# Editing a minibinder against a copper-binding protein

Our target was a copper-binding protein from Gammaproteobacteria, possibly a single domain of it. Its site combined helices and loops, with nonpolar side chains, exposed backbone and a charged edge.

The target sequence: MKSPIAAVVALACAASGGALAHGAHGFAFGQPAPAAKARRTVEIDMDEMRFAPDTLAVEDGQTVRFVVRNRGRLLHEFNLGDAALHAAHRQEMLDMLQAGTITGTAIASHGAHDDPNSVLVAPGRTGELVWRFTGPGELEIACNLPGHAEAGMVGRLRID

The starting minibinder, 73 residues long: MGNLYKIFLGLVIGIARGDEDAEKEFKEKLKEIPDEELAKEFKEVYDKVKSEEMSEEEAYDKLNELFNKFRKR

Co-folded model of the target and the binder:
Amino acid sequence: MKSPIAAVVALACAASGGALAHGAHGFAFGQPAPAAKARRTVEIDMDEMRFAPDTLAVEDGQTVRFVVRNRGRLLHEFNLGDAALHAAHRQEMLDMLQAGTITGTAIASHGAHDDPNSVLVAPGRTGELVWRFTGPGELEIACNLPGHAEAGMVGRLRID
Amino acid sequence: MGNLYKIFLGLVIGIARGDEDAEKEFKEKLKEIPDEELAKEFKEVYDKVKSEEMSEEEAYDKLNELFNKFRKR
């Protein structure tokens, strides 16, 4: 019964008919997936403005469960995207910071961050992101909290 | 203005970690803040981070607080 939100996401994926041409909210590199479908778990540590590991490879068609631990003192994000998605999301995060929906250390309103390719993790907490990768290519892993990617909080993910 | 604000948030992290390029850029970017009162407040945060009187997380939140205070004008 854990992760009923993941079950809802899986239902949305099924309702979408598995079509990758769902342009309005589709991702060229895959879609969210239920944790029960993940055959691989990857642990990500976030501390001191970096991801560990900061370089990953996954296989086309693979479903991966990311367990993301924030061992630092600031709010951090684990976000999967290409350059365009990250640029747009960095502006979104700046707007949220200015509105007080997030701070440098906390999520003040948990409903404000609804991006399926991302998880926000408060200091000392653990988050989860489950993703089914499609289409060979290269992605950027980033924390899009204002200033964090600029301070070096980025990584690479290759889909083979 | 959003871009300058974002730059300062990143630079204060670098200053807290002893990054000399971040220190230099912070001081140069202070000249680009049109509001003299805000620029003075940012300089005070810089000084406190350099002296370790203020932590990186405190400085980050303080800069955001200051920007929001002056943005509402």

At the outset, the binder's first helix lay against target residues including Met49, Leu94 and Pro146. Its fourth helix ran from the target's Arg73 to Gln98, hydrogen bonding to backbone along the way.

Every structure here was computed, and every effect on binding was judged from a prediction model's assessment of the interface, not measured. A script made each mutant by editing the best binder so far, which we will call the reference.

## Tyrosine 5 to leucine, leucine 9 to methionine

With this pair of edits in the first helix, predicted affinity rose, and the mutant became the reference. Tyr5 had rested on the target's Leu94 and Gln98, which the smaller leucine only grazed. Position 9 kept its contact with target Pro146 and, as a longer, flexible methionine, also reached Leu97. Either edit could have been responsible.

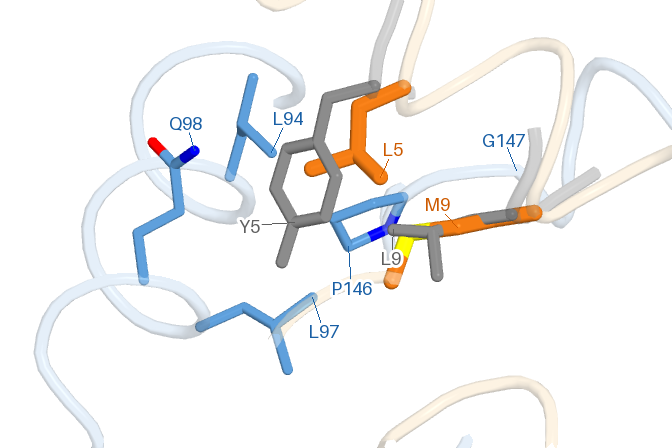
Tyrosine 5 to leucine and leucine 9 to methionine, with old side chains gray, new ones orange, and target residues including Leu94, Leu97 and Pro146 blue. Dashes in these pictures mark polar contacts in a single prediction; the discussion ignores those that don't recur across predictions.

## Lysine 6 to methionine, glutamate 57 to glutamine

The predicted effect of removing these charges was negative, so neither edit was kept. Lys6 had touched the target's Leu94 and Pro146, while Glu57 had met target Thr105 and formed a salt bridge with Arg73. Glutamine cannot make that bridge, which may have mattered, but the mutant could not be placed reliably.

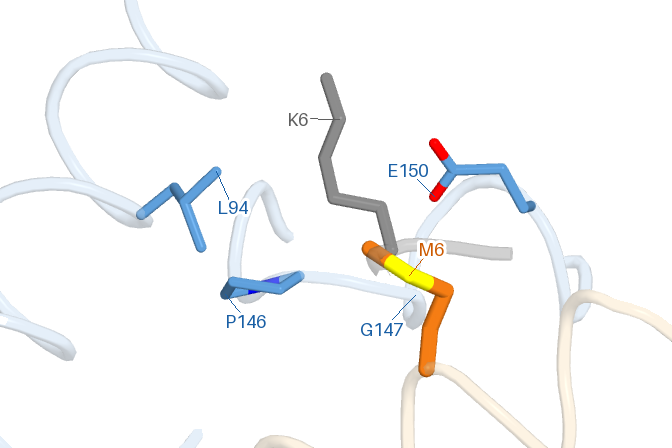
Lysine 6 to methionine, beside target Leu94, Pro146 and Glu150.

## Tyrosine 60 to tryptophan

Predicted affinity fell with tryptophan at position 60, and tyrosine stayed. From the fourth helix, Tyr60 had nestled among the target's Leu97, Gly104, Pro146 and His148, hydrogen bonding to the Pro146 backbone. The mutant's position was uncertain, but a bulkier ring without the hydroxyl plausibly suited that niche less well.

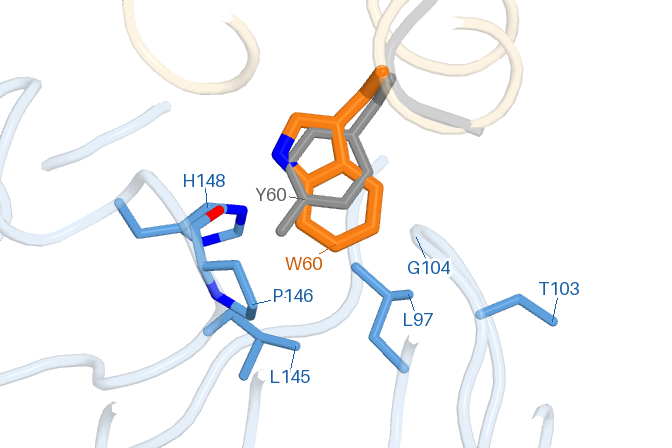
Tyrosine 60 to tryptophan, laid onto the reference pose among target Leu97, Gly104, Pro146 and His148.

## Leucine 5 to histidine, asparagine 64 to threonine, arginine 71 to tyrosine

Together these edits had a negative predicted effect and were dropped. Leu5 had only brushed the target, whereas Asn64 had hydrogen bonded to the backbone of target Leu97, and Arg71 to target Gln98. Disturbing those bonds was a possible cause, though no dependable model of the complex emerged to show it.

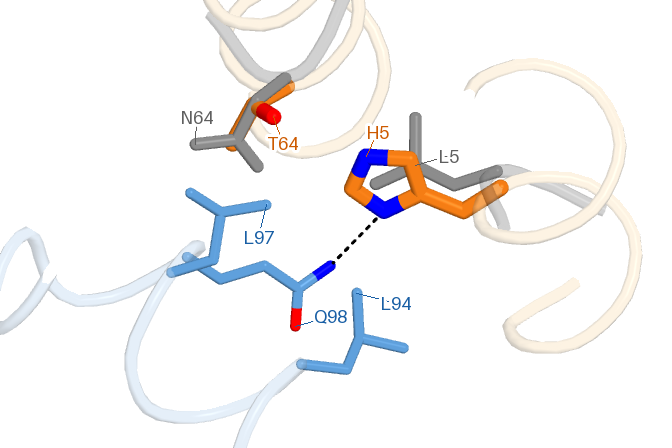
Leucine 5 to histidine and asparagine 64 to threonine, near target Leu94, Leu97 and Gln98.

## Glycine 10 to serine

Serine at position 10 left predicted affinity about level, and the reference kept its glycine. That glycine, in the first helix, had skimmed the target's Gly147 and Ala151. Serine settled against Gly147, so there appeared to be room for a small side chain, although this polar one brought no clear benefit.

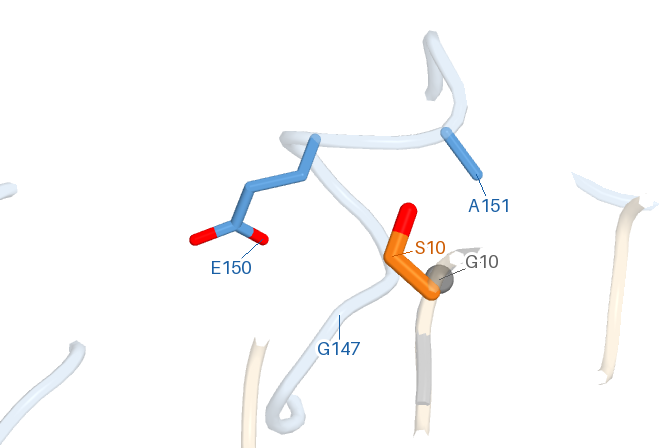
Glycine 10 to serine, with target Gly147, Glu150 and Ala151.

## Glycine 2 to asparagine, methionine 9 to isoleucine, asparagine 64 to leucine

Here predicted affinity fell sharply, and the reference stood. Gly2 had hardly met the target, Met9 had leaned on target Leu97 and Pro146, and Asn64 had bonded to the Leu97 backbone. A leucine side chain cannot hydrogen bond, and isoleucine has less reach than methionine. With no trustworthy pose, both explanations remained conjecture.

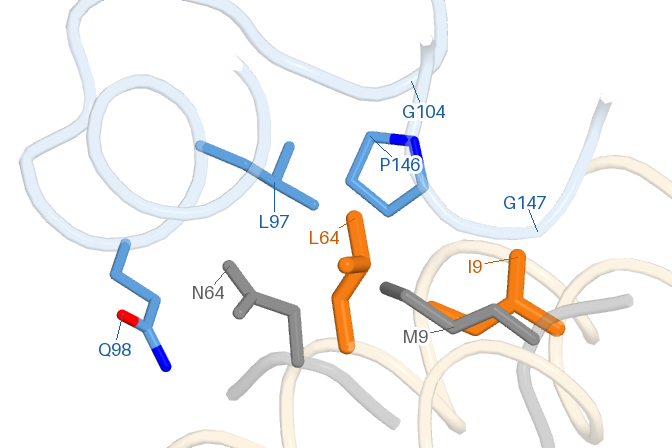
Methionine 9 to isoleucine and asparagine 64 to leucine, near target Leu97, Gln98 and Pro146.

## Arginine 17 to lysine, glutamate 56 to glutamine, asparagine 68 to aspartate

The predicted effect of this trio was strongly negative, and it was discarded. Arg17 had held target Glu48 by a salt bridge and a backbone hydrogen bond, Glu56 had paired with target Arg73, and Asn68 had bonded to the backbone of target Gln98. The new contacts could not be established. Even similar side chains differ in ways that may have counted: aspartate, for instance, lacks asparagine's hydrogen bond donor.

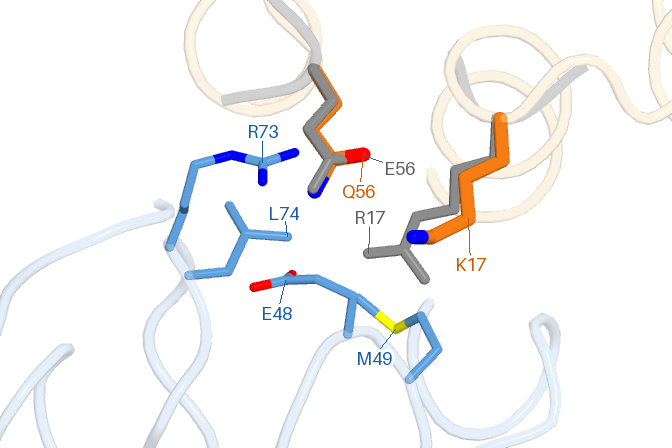
Arginine 17 to lysine and glutamate 56 to glutamine, laid onto the reference pose by target Glu48 and Arg73.

## Isoleucine 13 to phenylalanine

Predicted affinity rose with this single edit, which was carried forward. Ile13, in the first helix, had sat against the target's Met49 and Leu74. Phenylalanine kept both and extended to target His148, suggesting that the larger ring filled this mostly nonpolar patch better. The gain came even though the binder's Arg17 lost its backbone hydrogen bond and close packing with target Glu48.

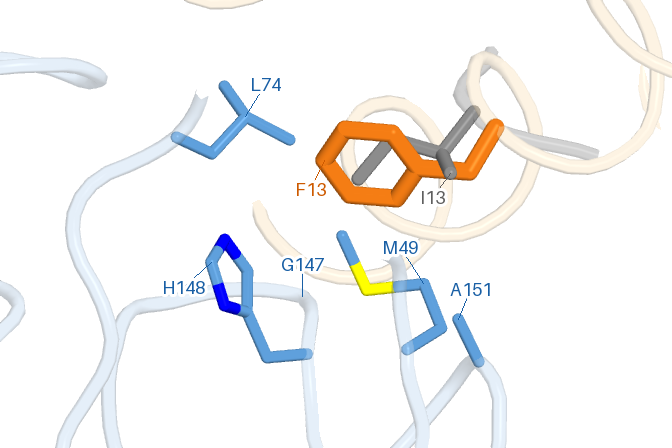
Isoleucine 13 to phenylalanine, among target Met49, Leu74 and His148.

## Arginine 17 to phenylalanine

With phenylalanine at position 17, predicted affinity fell steeply, so arginine remained. By now Arg17 only grazed target Glu48, and the ring found no lasting contact. The binder's Glu56 also ceased to sit near the like charge of Glu48. These small changes did not explain so large a loss.

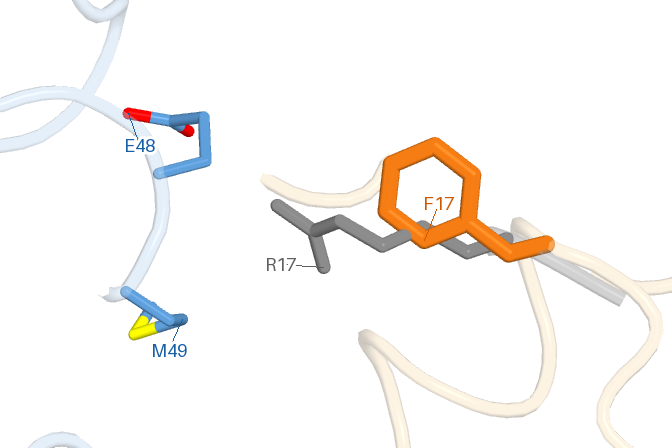
Arginine 17 to phenylalanine, with target Glu48 and Met49.

## Glutamate 56 to arginine

This charge reversal in the fourth helix had a negative predicted effect and was not kept. Glu56 had sat near the target's similarly charged Glu48, and arginine turned that into a salt bridge. Elsewhere, however, binder Phe13 lost target His148, and binder Glu57 lost target Thr105. The lost packing may have outweighed the new attraction.

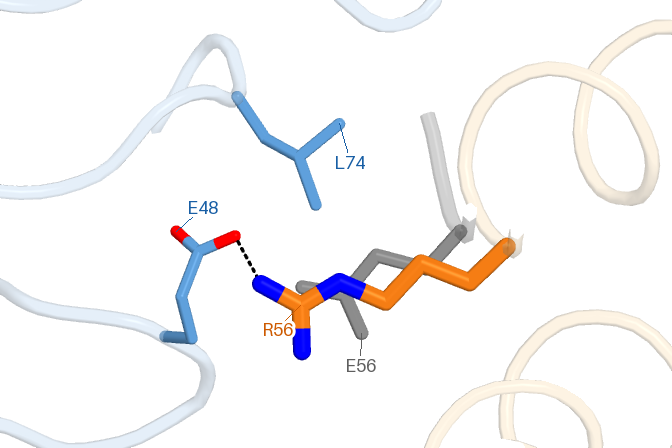
Glutamate 56 to arginine, beside target Glu48 and Leu74.

## Glycine 10 to tryptophan, glutamate 57 to isoleucine, asparagine 64 to valine

A large fall in predicted affinity followed these edits, leaving the reference unchanged. Gly10 had lain near target Gly147, Glu57 against target Arg73, Leu74 and Thr105, and Asn64 had bonded to the backbone of target Leu97. The mutant had no convincing placement. Tryptophan may have crowded the interface, and valine could not have supplied asparagine's hydrogen bond.

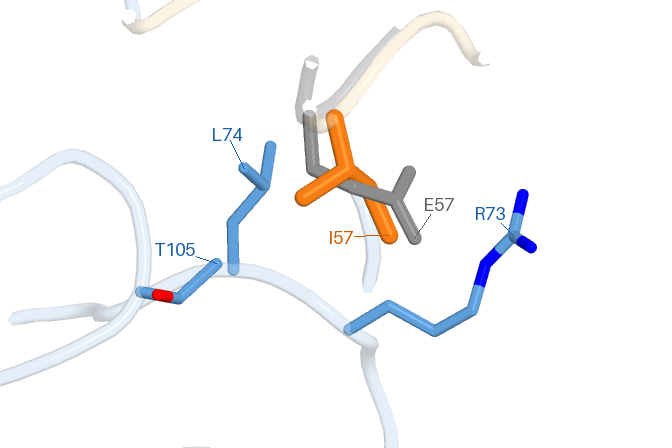
Glutamate 57 to isoleucine, with target Arg73, Leu74 and Thr105.

## Lysine 6 to valine

Valine at position 6 had a positive predicted effect and entered the reference. It preserved lysine's contacts with the target's Leu94 and Pro146 and added Glu150. A compact nonpolar group apparently suited this spot better than a long, charged one, even with an acidic target residue nearby.

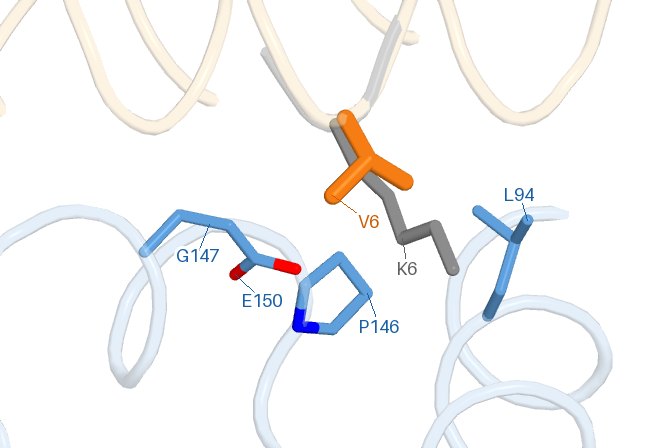
Lysine 6 to valine, beside target Leu94, Pro146 and Glu150.

## Asparagine 3 to lysine, glycine 10 to alanine, arginine 71 to lysine

Predicted affinity rose for this mutant, and all three edits were kept. Before and after, position 3 made no consistent contact, and position 71 only brushed target Gln98. The visible change was Ala10, whose methyl group met the target's Gly147 and Glu150. Alanine also favors helices more than glycine or serine does, making it a plausible contributor, though it was never tested alone.

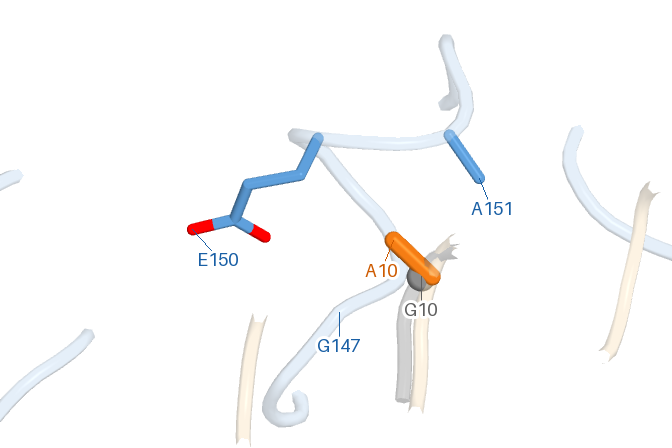
Glycine 10 to alanine, with target Gly147, Glu150 and Ala151.

## Glycine 2 to glutamine, glutamate 56 to lysine, phenylalanine 67 to tyrosine

The combined predicted effect was positive, giving a new reference. Gln2 and Tyr67 turned glancing contacts into packing against the target's Leu94 and Gln98, respectively. Position 56 exchanged a salt bridge with target Arg73 for one with Glu48. Meanwhile, binder Phe13 reached target Ala151 and binder Lys71 hydrogen bonded to Gln98, although binder Glu57 came near the like charge of Glu48. Since arginine had also bridged to Glu48 without benefit, that bridge could not simply be given the credit.

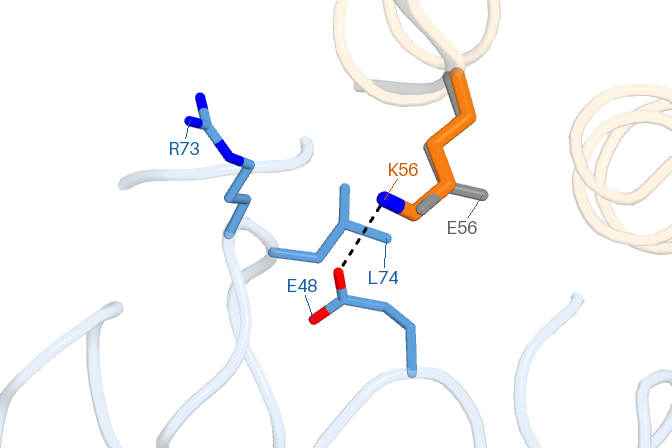
Glutamate 56 to lysine, near target Glu48, Arg73 and Leu74.

## Methionine 9 to leucine

Restoring leucine at position 9 had a roughly neutral predicted effect, and methionine stayed. Met9 had pressed against target Leu97, whereas leucine only skimmed Leu97 and Pro146. Binder Val6 also lost its contact with Pro146, and binder Lys71 its bond to target Gln98. In this setting, those contacts seemed dispensable.

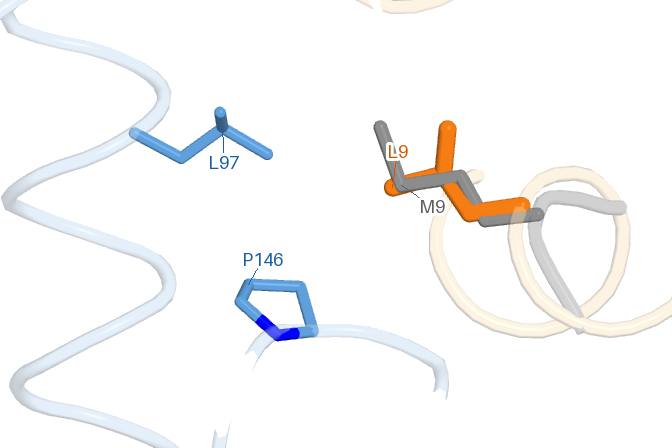
Methionine 9 to leucine, with target Leu97 and Pro146.

## Phenylalanine 13 to isoleucine, tyrosine 60 to leucine

Without these two rings, predicted affinity fell a long way, so both were retained. Phe13 had covered the target's Met49, Leu74, His148 and Ala151, and Tyr60 had filled its niche beside target Pro146. The mutant could not be positioned with confidence. Smaller side chains probably left gaps, and leucine could not replace tyrosine's hydrogen bond.

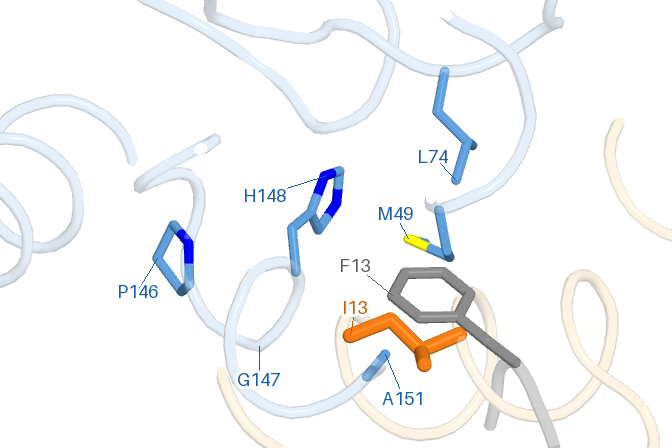
Phenylalanine 13 to isoleucine, among target Met49, Leu74, His148 and Ala151.

## Glutamine 2 to leucine, phenylalanine 13 to glutamine, lysine 71 to glutamine

These edits had a strongly negative predicted effect and were set aside. Gln2 had touched target Leu94, Phe13 had occupied the patch around target Met49, and Lys71 had bonded to target Gln98. A polar amide on that greasy patch was a likely liability, but the pose was unresolved and the other edits may have contributed.

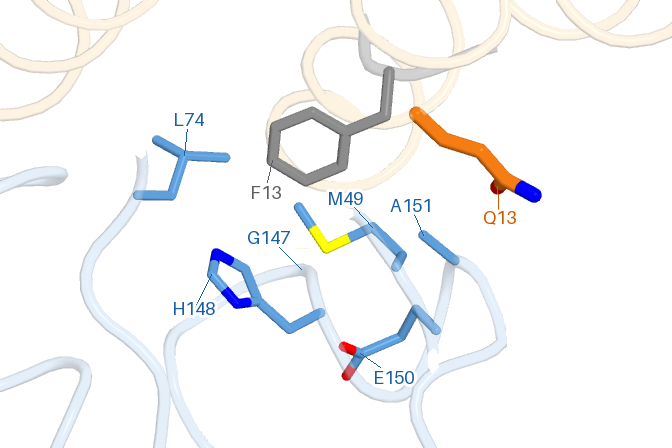
Phenylalanine 13 to glutamine, laid onto the reference pose by target Met49, Leu74 and His148.

## The final design and what the target wanted

The best design was the mutant that introduced Gln2, Lys56 and Tyr67. It also carried Lys3, Leu5, Val6, Met9, Ala10, Phe13 and Lys71. Its predicted affinity had risen far above the start, and its interface was modelled with confidence.

The final sequence: MQKLLVIFMALVFGIARGDEDAEKEFKEKLKEIPDEELAKEFKEVYDKVKSEEMSKEEAYDKLNELYNKFKKR

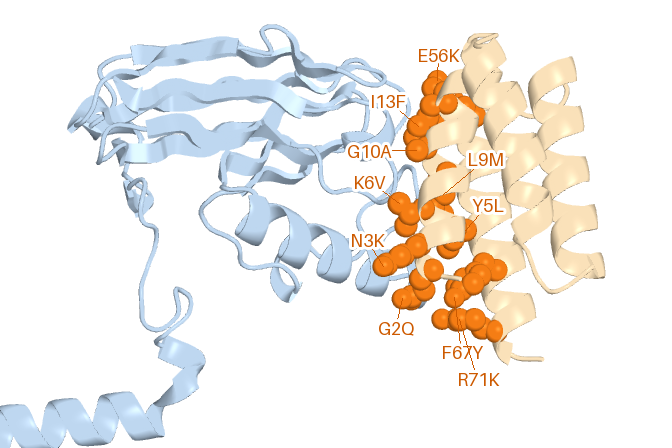
The whole final complex, with the target pale blue, the binder pale orange, and side chains that differ from the start as orange spheres.

The predictions favored an aromatic center on the binder: Phe13 on the target's Met49, Leu74 and His148, and Tyr60 bonded to the backbone of target Pro146. Around it they favored compact nonpolar residues, with valine at 6 and probably alanine at 10, while position 9 accepted methionine or leucine. Along the fourth helix, the binder's Asp61, Asn64 and Asn68 kept hydrogen bonds to the target backbone at Gly104, Leu97 and Gln98. At the charged edge, the favored binder combined Arg17, Lys56 and Glu57.

The predictions argued against tryptophan at 60, phenylalanine at 17 and arginine at 56, each tested alone. Replacing the binder's Glu57 or Asn64 also looked risky, though that was only tried alongside other edits. Overall, they favored adding snug packing while preserving the fourth helix's bonds to the target backbone, and avoiding a salt bridge that came at the expense of that packing.